# A nanobody against a Bartonella glutathione S-transferase family protein

Target, from an unclassified Bartonella: MTNIQFYTHPQSRGCTVRWMFEELGIAYDAHILDYGTTMKEQSYLDINPMGKVPAIVHNGKVVTETSAICLYLADAFFDKGLAPALCDRADYYRWSLFIAGPFESAFIDGFRKLEIKPEERIMLGYGTIEEMMTILANHLKNREFVAGDKFTAADCLVGAFCAFAIFKGGLENEILKDYCLRLSERPAYKRARAIDEALVK

Starting nanobody, numbered sequentially along the chain: EVQLVESGGGLVQTGDSLRLSCAASGSTSDISTMAWFRQAPGKQRELVARVSKSGYTLYADFAKVRFTISRDTAKQTVYLQMSSLRPEDTAVYYCAVFVDDRRYWGQGTQVTVSS

Co-folded model of the target and the binder:
Amino acid sequence: MTNIQFYTHPQSRGCTVRWMFEELGIAYDAHILDYGTTMKEQSYLDINPMGKVPAIVHNGKVVTETSAICLYLADAFFDKGLAPALCDRADYYRWSLFIAGPFESAFIDGFRKLEIKPEERIMLGYGTIEEMMTILANHLKNREFVAGDKFTAADCLVGAFCAFAIFKGGLENEILKDYCLRLSERPAYKRARAIDEALVK
Amino acid sequence: EVQLVESGGGLVQTGDSLRLSCAASGSTSDISTMAWFRQAPGKQRELVARVSKSGYTLYADFAKVRFTISRDTAKQTVYLQMSSLRPEDTAVYYCAVFVDDRRYWGQGTQVTVSS
């Protein structure tokens, strides 16, 4: 039993955290939970009251939310080089939160085909999914990674959700697709995908 | 410890074609992306095209119709076929490759397009 307990499902946002573990090259114990059943049992709700995955327990510390988990792990294992220096974290935080907040919200609104009137958008902290994709793509068009010159946890977060939005969500953007395809060629990405794919029934 | 050697630049006239090449040497077994950038005087360096390890390509808008990027994995060489060249294509063209999340730059090759 390692000092990291990882709660996931192979077809969930937990795949992003699995990729993060493989990029770090650290040991963990994976617990596969099922939607509507083991995720809702009291033994799991005592860890994550939302009854969702992913979640981790590291040295007794519970961390939930995919973005929080990846950012936490990058700092907890700082010597592995997946977080920038403290003085260079502007884009790292900006785009990690952008993907989890504005981008995901806009994606879900579009997926659910919600009609949002122009006057209602004044109250929202995000635009349309097309606008969110354009903002991110403009940032990436001359960059290899989302935060600085090296791969970081921000690329795990941004890359994973962009890949979901494009390849499962049916959205099109050449710059974002290129970014996702480049990241999918990483050995750690391939290992993470292979592990999760082998767990799909 | 990757070295890049560009070639194929020069002075040409509007409407001409050029083929740039860039050979990578050294520790090249893990090259992921190969790319071409350009920098005109007083301008920022900008992407022209890139090609991933699996062959997926991305082009800047100005390049989509007139330029073609390709790579030869056996030779670890990336090419940029440029056609219908215009004076605004005048720039230093830089090869770039990524190995172990490090970007390596070539020294650049000048392309000058006269009217």
């Amino acid at each position: 039993m390692t000092n990291i307990q990882f709660y996931t499902h192979p077809q969930s946002r937990g795949c992003t955290v699995r990729w993060m573990f493989e990029e770090l090259g650290i040991a963990y114990d994976a617990h596969i939970l099922d939607y509507g059943t083991t995720m809702k049992e009291q033994s799991y709700l005592d860890i994550n009251p939302m009854g969702k995955v992913p979640a981790i327990v590291h040295n007794g510390k519970v961390v939930t939310e995919t973005s929080a988990i990846c950012l936490y792990l990058a700092d907890a294992f700082f010597d592995k080089g997946l977080a920038p220096a403290l003085c260079d974290r502007a884009d790292y935080y900006r785009w990690s939160l952008f993907i989890a907040g504005p981008f995901e919200s806009a994606f879900i609104d579009g997926f659910r085909k919600l009609e949002i009137k122009p006057e209602e958008r004044i109250m929202l902290g995000y635009g349309t999914i097309e606008e969110m994709m354009t903002i991110l793509a403009n940032h990436l068009k001359n960059r290899e990674f989302v935060a600085g010159d090296k791969f970081t946890a921000a690329d795990c977060l941004v890359g994973a959700f962009c890949a979901f939005a494009i390849f499962k969500g049916g959205l099109e953007n050449e710059i974002l697709k290129d970014y996702c395809l480049r990241l999918s060629e990483r050995p750690a990405y391939k290992r993470a995908r292979a592990i999760d794919e082998a767990l799909v029934k | 410890e990757v070295q890049l050697v560009e070639s194929g630049g020069g002075l040409v006239q509007t409407g001409d074609s050029l083929r740039l090449s860039c050979a990578a040497s050294g520790s090249t077994s893990d090259i992921s992306t190969m790319a071409w950038f350009r920098q005109a005087p007083g301008k920022q360096r900008e992407l022209v095209a890139r090609v991933s390890k699996s062959g997926y390509t991305l082009y800047a808008d100005f390049a989509k119709v007139r330029f073609t990027i390709s790579r030869d994995t056996a030779k670890q060489t990336v090419y940029l076929q440029m056609s219908s060249l215009r004076p605004e294509d005048t720039a230093v063209y830089y090869c770039a490759v990524f190995v172990d999340d490090r970007r390596y730059w070539g020294q650049g090759t000048q392309v000058t397009v006269s009217s």

All structures and binding outcomes here come from computation, and none has been measured.

## CDR2 and the neighboring loops

Is tyrosine in place of the binder's Arg50, in CDR2, predicted to be enhancing, neutral or detrimental? Strongly detrimental. Arg50 forms salt bridges with the target's Glu144 and Asp178, despite lying against the like-charged Arg182. Tyrosine cannot pair with those acids in the same way, which may be why the variant finds no reliable pose.

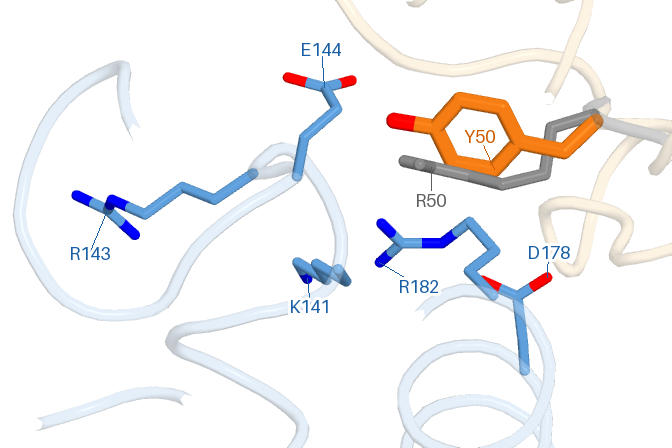
Tyrosine (orange) in place of Arg50 (gray), overlaid on the parent's pose, with target Glu144, Asp178 and Arg182 in blue. In every panel, a dashed line is a polar contact in that particular model; a bond that most other predictions lack is treated as absent in the text.

If we put arginine in place of Leu58, also in CDR2, do we lose predicted affinity? Yes, it falls steeply. Leu58 rests against the target's Glu174, Ile175 and Asp178, whereas the variant has no dependable placement. Nearby acids make arginine tempting, but a compact, nonpolar side chain seems to fit better beside Ile175.

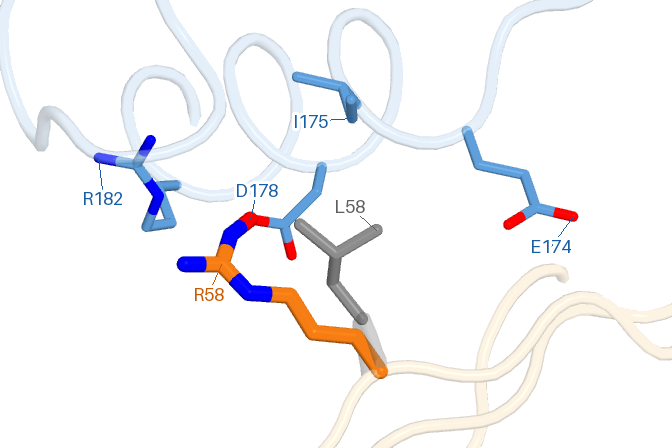
Arginine in place of Leu58, with target Glu174, Ile175 and Asp178.

Is the binder improved by lysine in place of Ser32, in CDR1? It appears not; predicted binding worsens. Ser32 has no consistent contact, and lysine only grazes the target's Glu185. Meanwhile, the binder loses Ser52's hydrogen bond and Ser54's backbone hydrogen bond to Glu185, along with Asp101's packing on target Phe145. The longer side chain apparently disturbs more than it adds.

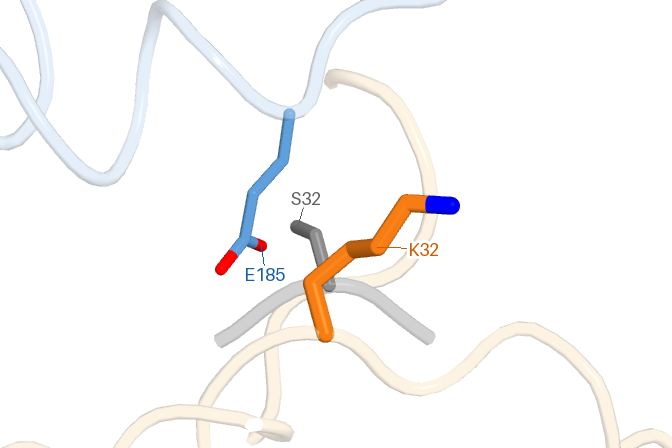
Lysine in place of Ser32, with target Glu185.

## CDR3 and positions in the other loops

Would arginine in place of Asp101, in CDR3, hurt how the binder sticks? Yes, it is predicted to hurt badly. Asp101 lies against the target's Phe145 and forms a salt bridge with its Arg186. The variant has no convincing pose, plausibly because reversing the charge turns attraction into repulsion.

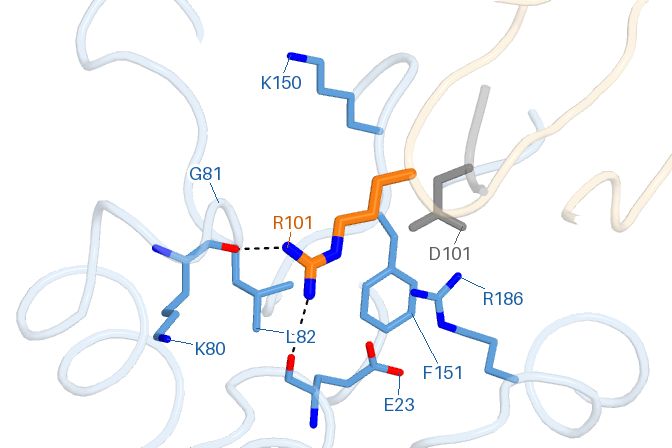
Arginine in place of Asp101, with target Lys150, Phe151 and Arg186.

How should we class glutamine in place of Arg50 together with valine in place of Phe98, in CDR3? As highly detrimental in the prediction, which leaves the pose unresolved. Glutamine lacks the charge for Arg50's salt bridges, and valine has less reach than the ring that packs against target Glu144 and Phe145. Either could be responsible, though the first echoes the tyrosine result.

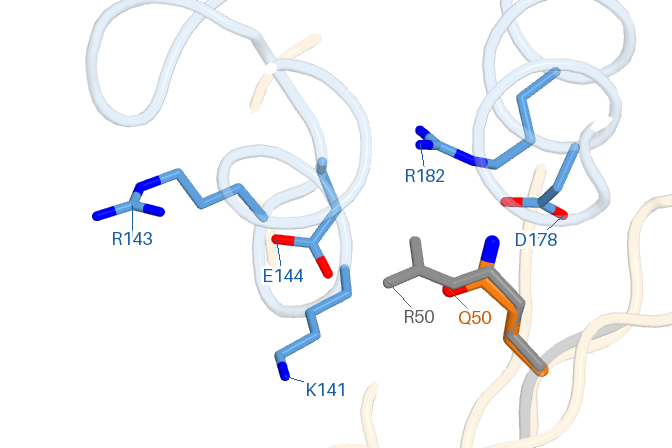
Glutamine in place of Arg50, overlaid on the parent's pose, with target Glu144, Asp178 and Arg182.

Do we lose affinity with tyrosine in place of Leu58 and leucine in place of Asp101? Yes, the computed loss is large, and no trustworthy pose emerges. A bulkier ring may crowd the spot beside target Ile175, while leucine gives up the salt bridge to target Arg186. Their effects cannot be separated here.

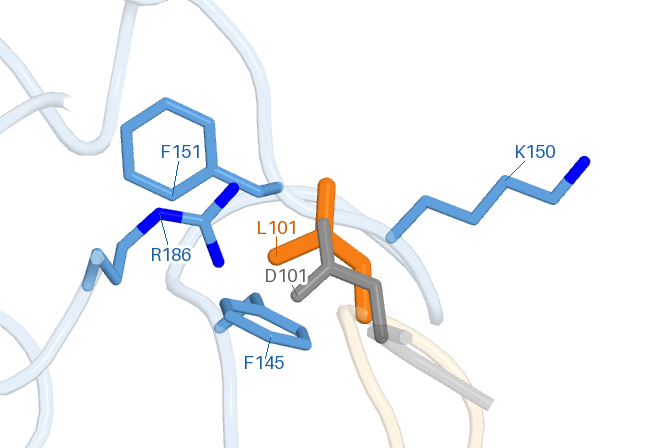
Leucine in place of Asp101, overlaid on the parent's pose, with target Phe145 and Arg186.

Does tyrosine in place of Phe98, combined with valine in place of Asp101, improve the binder? Apparently not; modelled binding is much worse, with no settled pose. Tyrosine preserves the ring that meets target Glu144 and Phe145, while valine removes the charge facing Arg186. The lost charge is the likelier cause, though this pair alone cannot establish it.

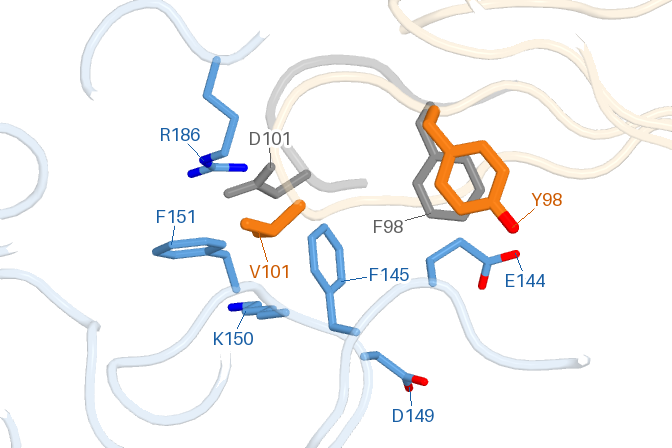
Valine in place of Asp101 and tyrosine in place of Phe98, overlaid on the parent's pose, with target Glu144, Phe145 and Arg186.

Would it hurt to put aspartate in place of Thr33, in CDR1, and phenylalanine in place of Leu58? Yes, predicted binding drops sharply and the pose becomes uncertain. Thr33 only brushes the target's Arg182, and an acid there yields no demonstrable salt bridge. Phenylalanine keeps position 58 nonpolar but changes its shape against target Ile175. Either replacement could be at fault.

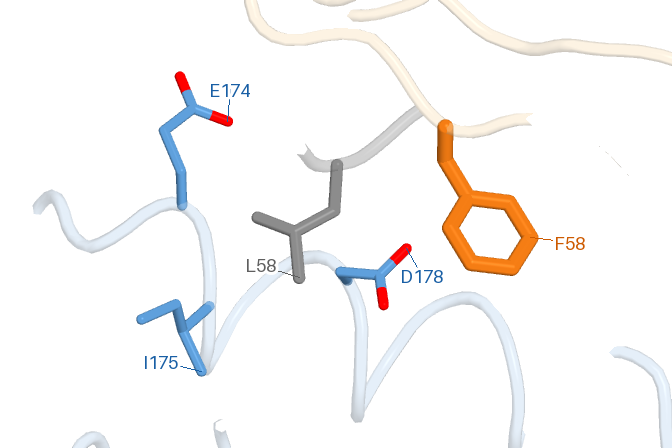
Phenylalanine in place of Leu58, with target Glu174, Ile175 and Asp178.

What is the expected effect of tryptophan in place of Tyr56, in CDR2, with proline in place of Phe98? Detrimental, and the variant cannot be placed reliably. Tryptophan enlarges the ring resting on target Leu181, while proline removes the ring against Phe145 and constrains the CDR3 backbone. Both are plausible costs. The starting nanobody remains the parent sequence.

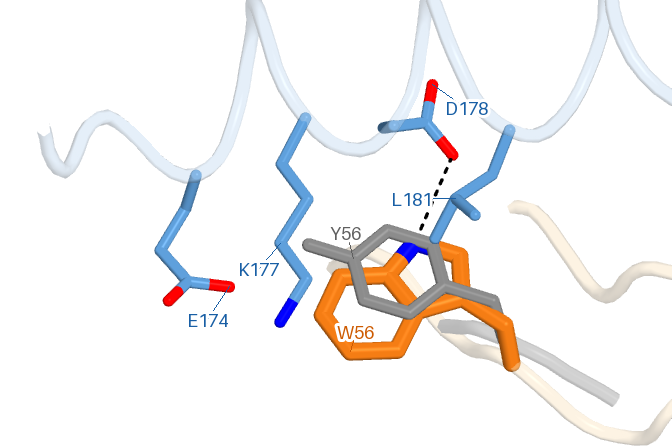
Tryptophan in place of Tyr56, with target Lys177, Asp178 and Leu181.

## Around the target's Leu181, Glu185 and Phe145

If we put leucine in place of Ser52, in CDR2, and tyrosine in place of Phe98, do we lose affinity? No, we are predicted to gain it. Position 52 trades a hydrogen bond with target Glu185 for packing against Leu181 and Arg182, while Tyr98 keeps the contacts with target Glu144 and Phe145. The binder also gives up a hydrogen bond from Ser54 to Glu185 and Asp101's packing on Phe145.

The new nonpolar contact may outweigh those losses, but neither replacement is tested alone. Tyr98 is evidently tolerated here, adding to the suspicion against the earlier Val101. Both Leu52 and Tyr98 enter the parent sequence.

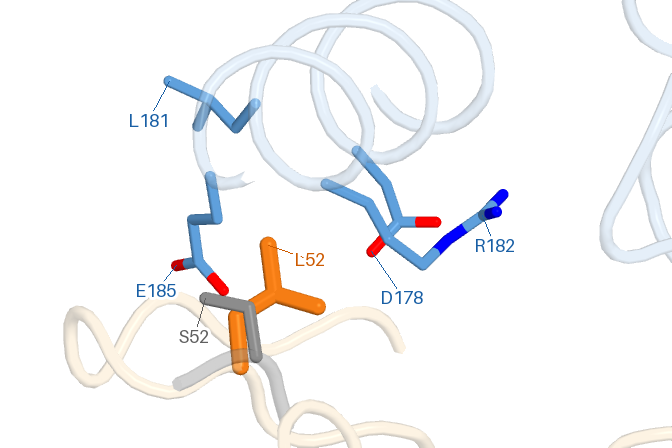
Leucine in place of Ser52, with target Leu181, Arg182 and Glu185.

Is this new parent improved by serine in place of Lys53, in CDR2? It appears not; predicted binding is far weaker, with no credible pose. Lys53 now makes only glancing contact with target Glu185, so the contacts do not explain a loss this large. Its positive charge might help at a distance.

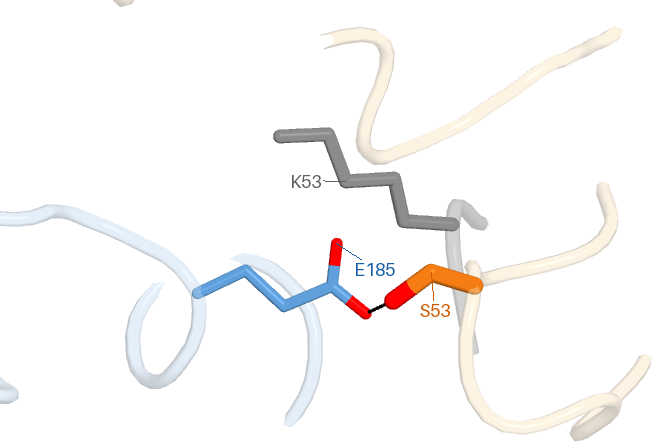
Serine in place of Lys53, with target Glu185.

Would tyrosine in place of Asp101 hurt binding? Yes, severely, according to the prediction. The parent's salt bridge to target Arg186 cannot form, and the variant has no well-defined pose. Arginine, leucine, valine and tyrosine at this position all accompany large losses, which suggests that the negative charge matters.

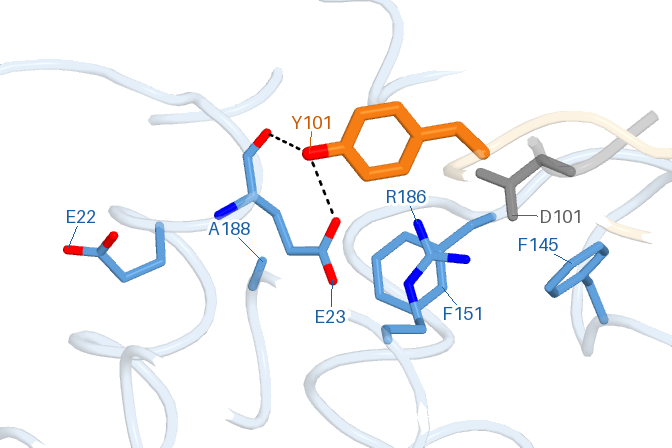
Tyrosine in place of Asp101, with target Phe145, Phe151 and Arg186.

Is histidine in place of Tyr56 enhancing, neutral or detrimental? Enhancing, as modelled. In the parent, tyrosine lies against target Lys177, Asp178 and Leu181, whereas histidine keeps only the contact with Leu181. A smaller ring may sit more comfortably on this helix, although the contacts alone do not account for the gain. His56 is carried forward.

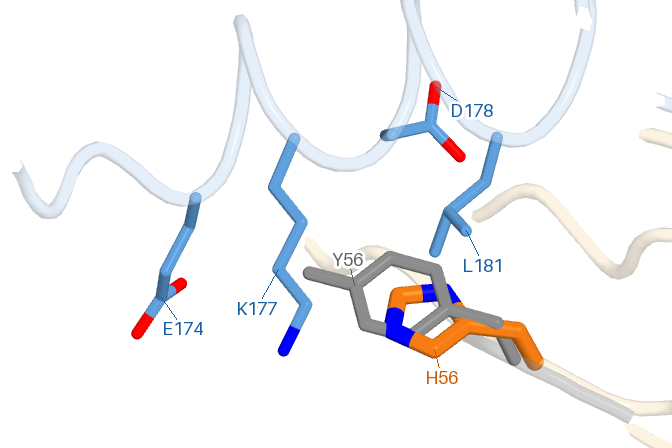
Histidine in place of Tyr56, with target Lys177, Asp178 and Leu181.

## Around the target's Glu144 and Arg182

Do we lose affinity with leucine in place of Tyr98? No, predicted affinity rises. In the current parent, tyrosine packs against target Glu144 and hydrogen-bonds to it. Leucine drops that bond but touches both Glu144 and Phe145, so a snug nonpolar fit may be worth more here. Elsewhere, the binder's Thr33 takes over from Arg50 in packing against target Arg182. Leu98 joins the parent sequence.

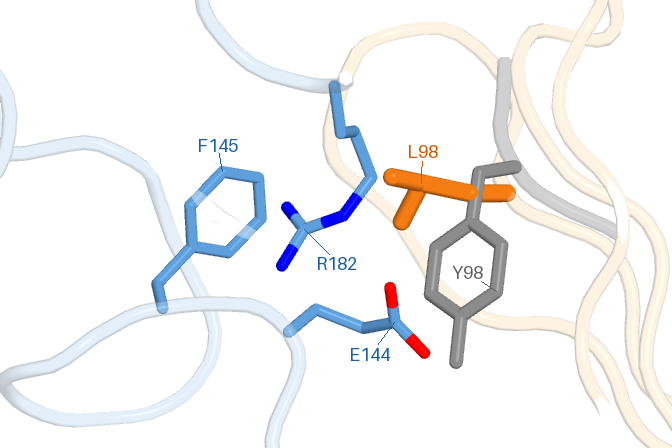
Leucine in place of Tyr98, with target Glu144, Phe145 and Arg182.

Is the binder improved by aspartate in place of Leu52? It seems not; computed binding worsens greatly. Leucine's packing on target Leu181 and Arg182 disappears, aspartate holds no lasting contact, and the binder's Ser54 loses its backbone hydrogen bond to Glu185. Although Arg182 offers a positive charge, the target's Asp178 and Glu185 probably repel an acid here.

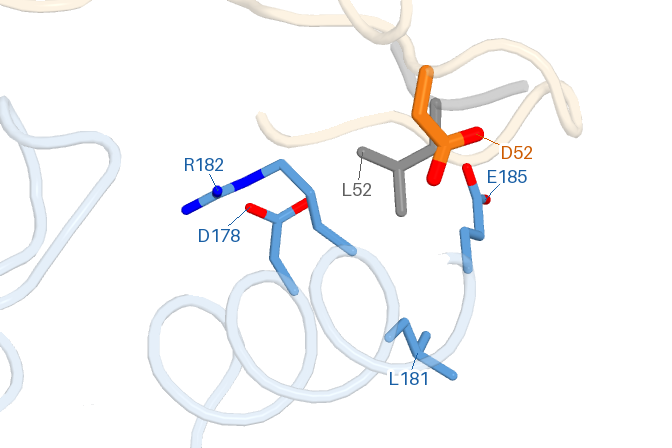
Aspartate in place of Leu52, with target Asp178, Leu181, Arg182 and Glu185.

Would lysine in place of Arg103, in CDR3, hurt binding? No, the prediction shows no real effect. Lysine keeps both the packing and the salt bridge with target Glu144. Arginine's hydrogen bond to the backbone of target Asn142 is lost, as is Leu98's contact with Glu144, so preserving the charge pair seems sufficient. The parent keeps Arg103.

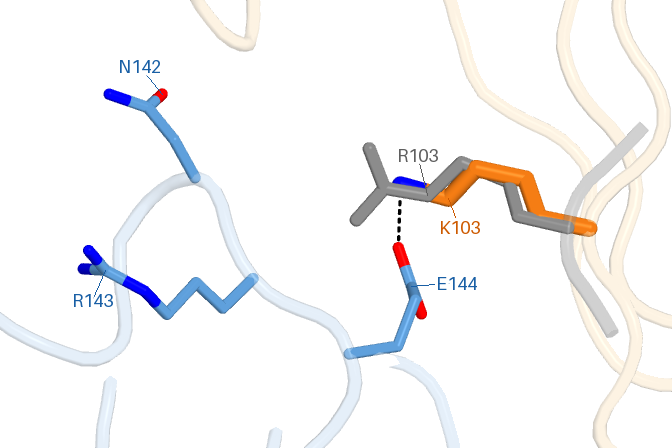
Lysine in place of Arg103, with target Asn142 and Glu144.

## What the target wants from a binder

The best design carries Leu52, His56 and Leu98. It has a confidently modelled interface and is predicted to bind far better than the starting nanobody.

Its sequence: EVQLVESGGGLVQTGDSLRLSCAASGSTSDISTMAWFRQAPGKQRELVARVLKSGHTLYADFAKVRFTISRDTAKQTVYLQMSSLRPEDTAVYYCAVLVDDRRYWGQGTQVTVSS

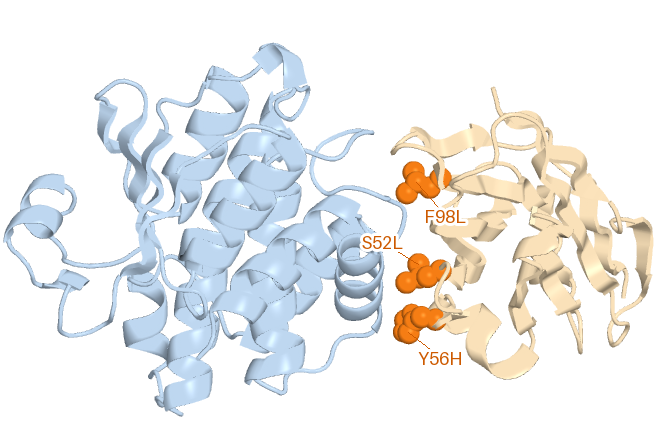
The final complex, with the target pale blue, the binder pale orange and the changed side chains as orange spheres.

The predictions favor a binder that answers the target's charges: Arg50 against Glu144 and Asp178, Asp101 against Arg186, and arginine or lysine at 103 against Glu144. They also favor keeping the binder's Lys53, for less clear reasons.

Between these charges, they favor moderately sized side chains: Leu52 on the target's Leu181 and Arg182, His56 on Asp178 and Leu181, Leu58 beside Ile175, and Leu98 on Glu144 and Phe145. The final model also has binder contacts that no replacement tests, with Ser54 hydrogen-bonding to Glu185, Lys64 pairing with Glu174, and Phe37 and the Leu47 backbone meeting Asn142.

The predictions argue against removing the charge at binder positions 50 or 101, and against adding one merely because an opposite charge lies nearby, as with Lys32, Asp52 or Arg58. They also give no support to large rings at 58, tryptophan at 56, or valine or proline at 98, although these appear only alongside other replacements.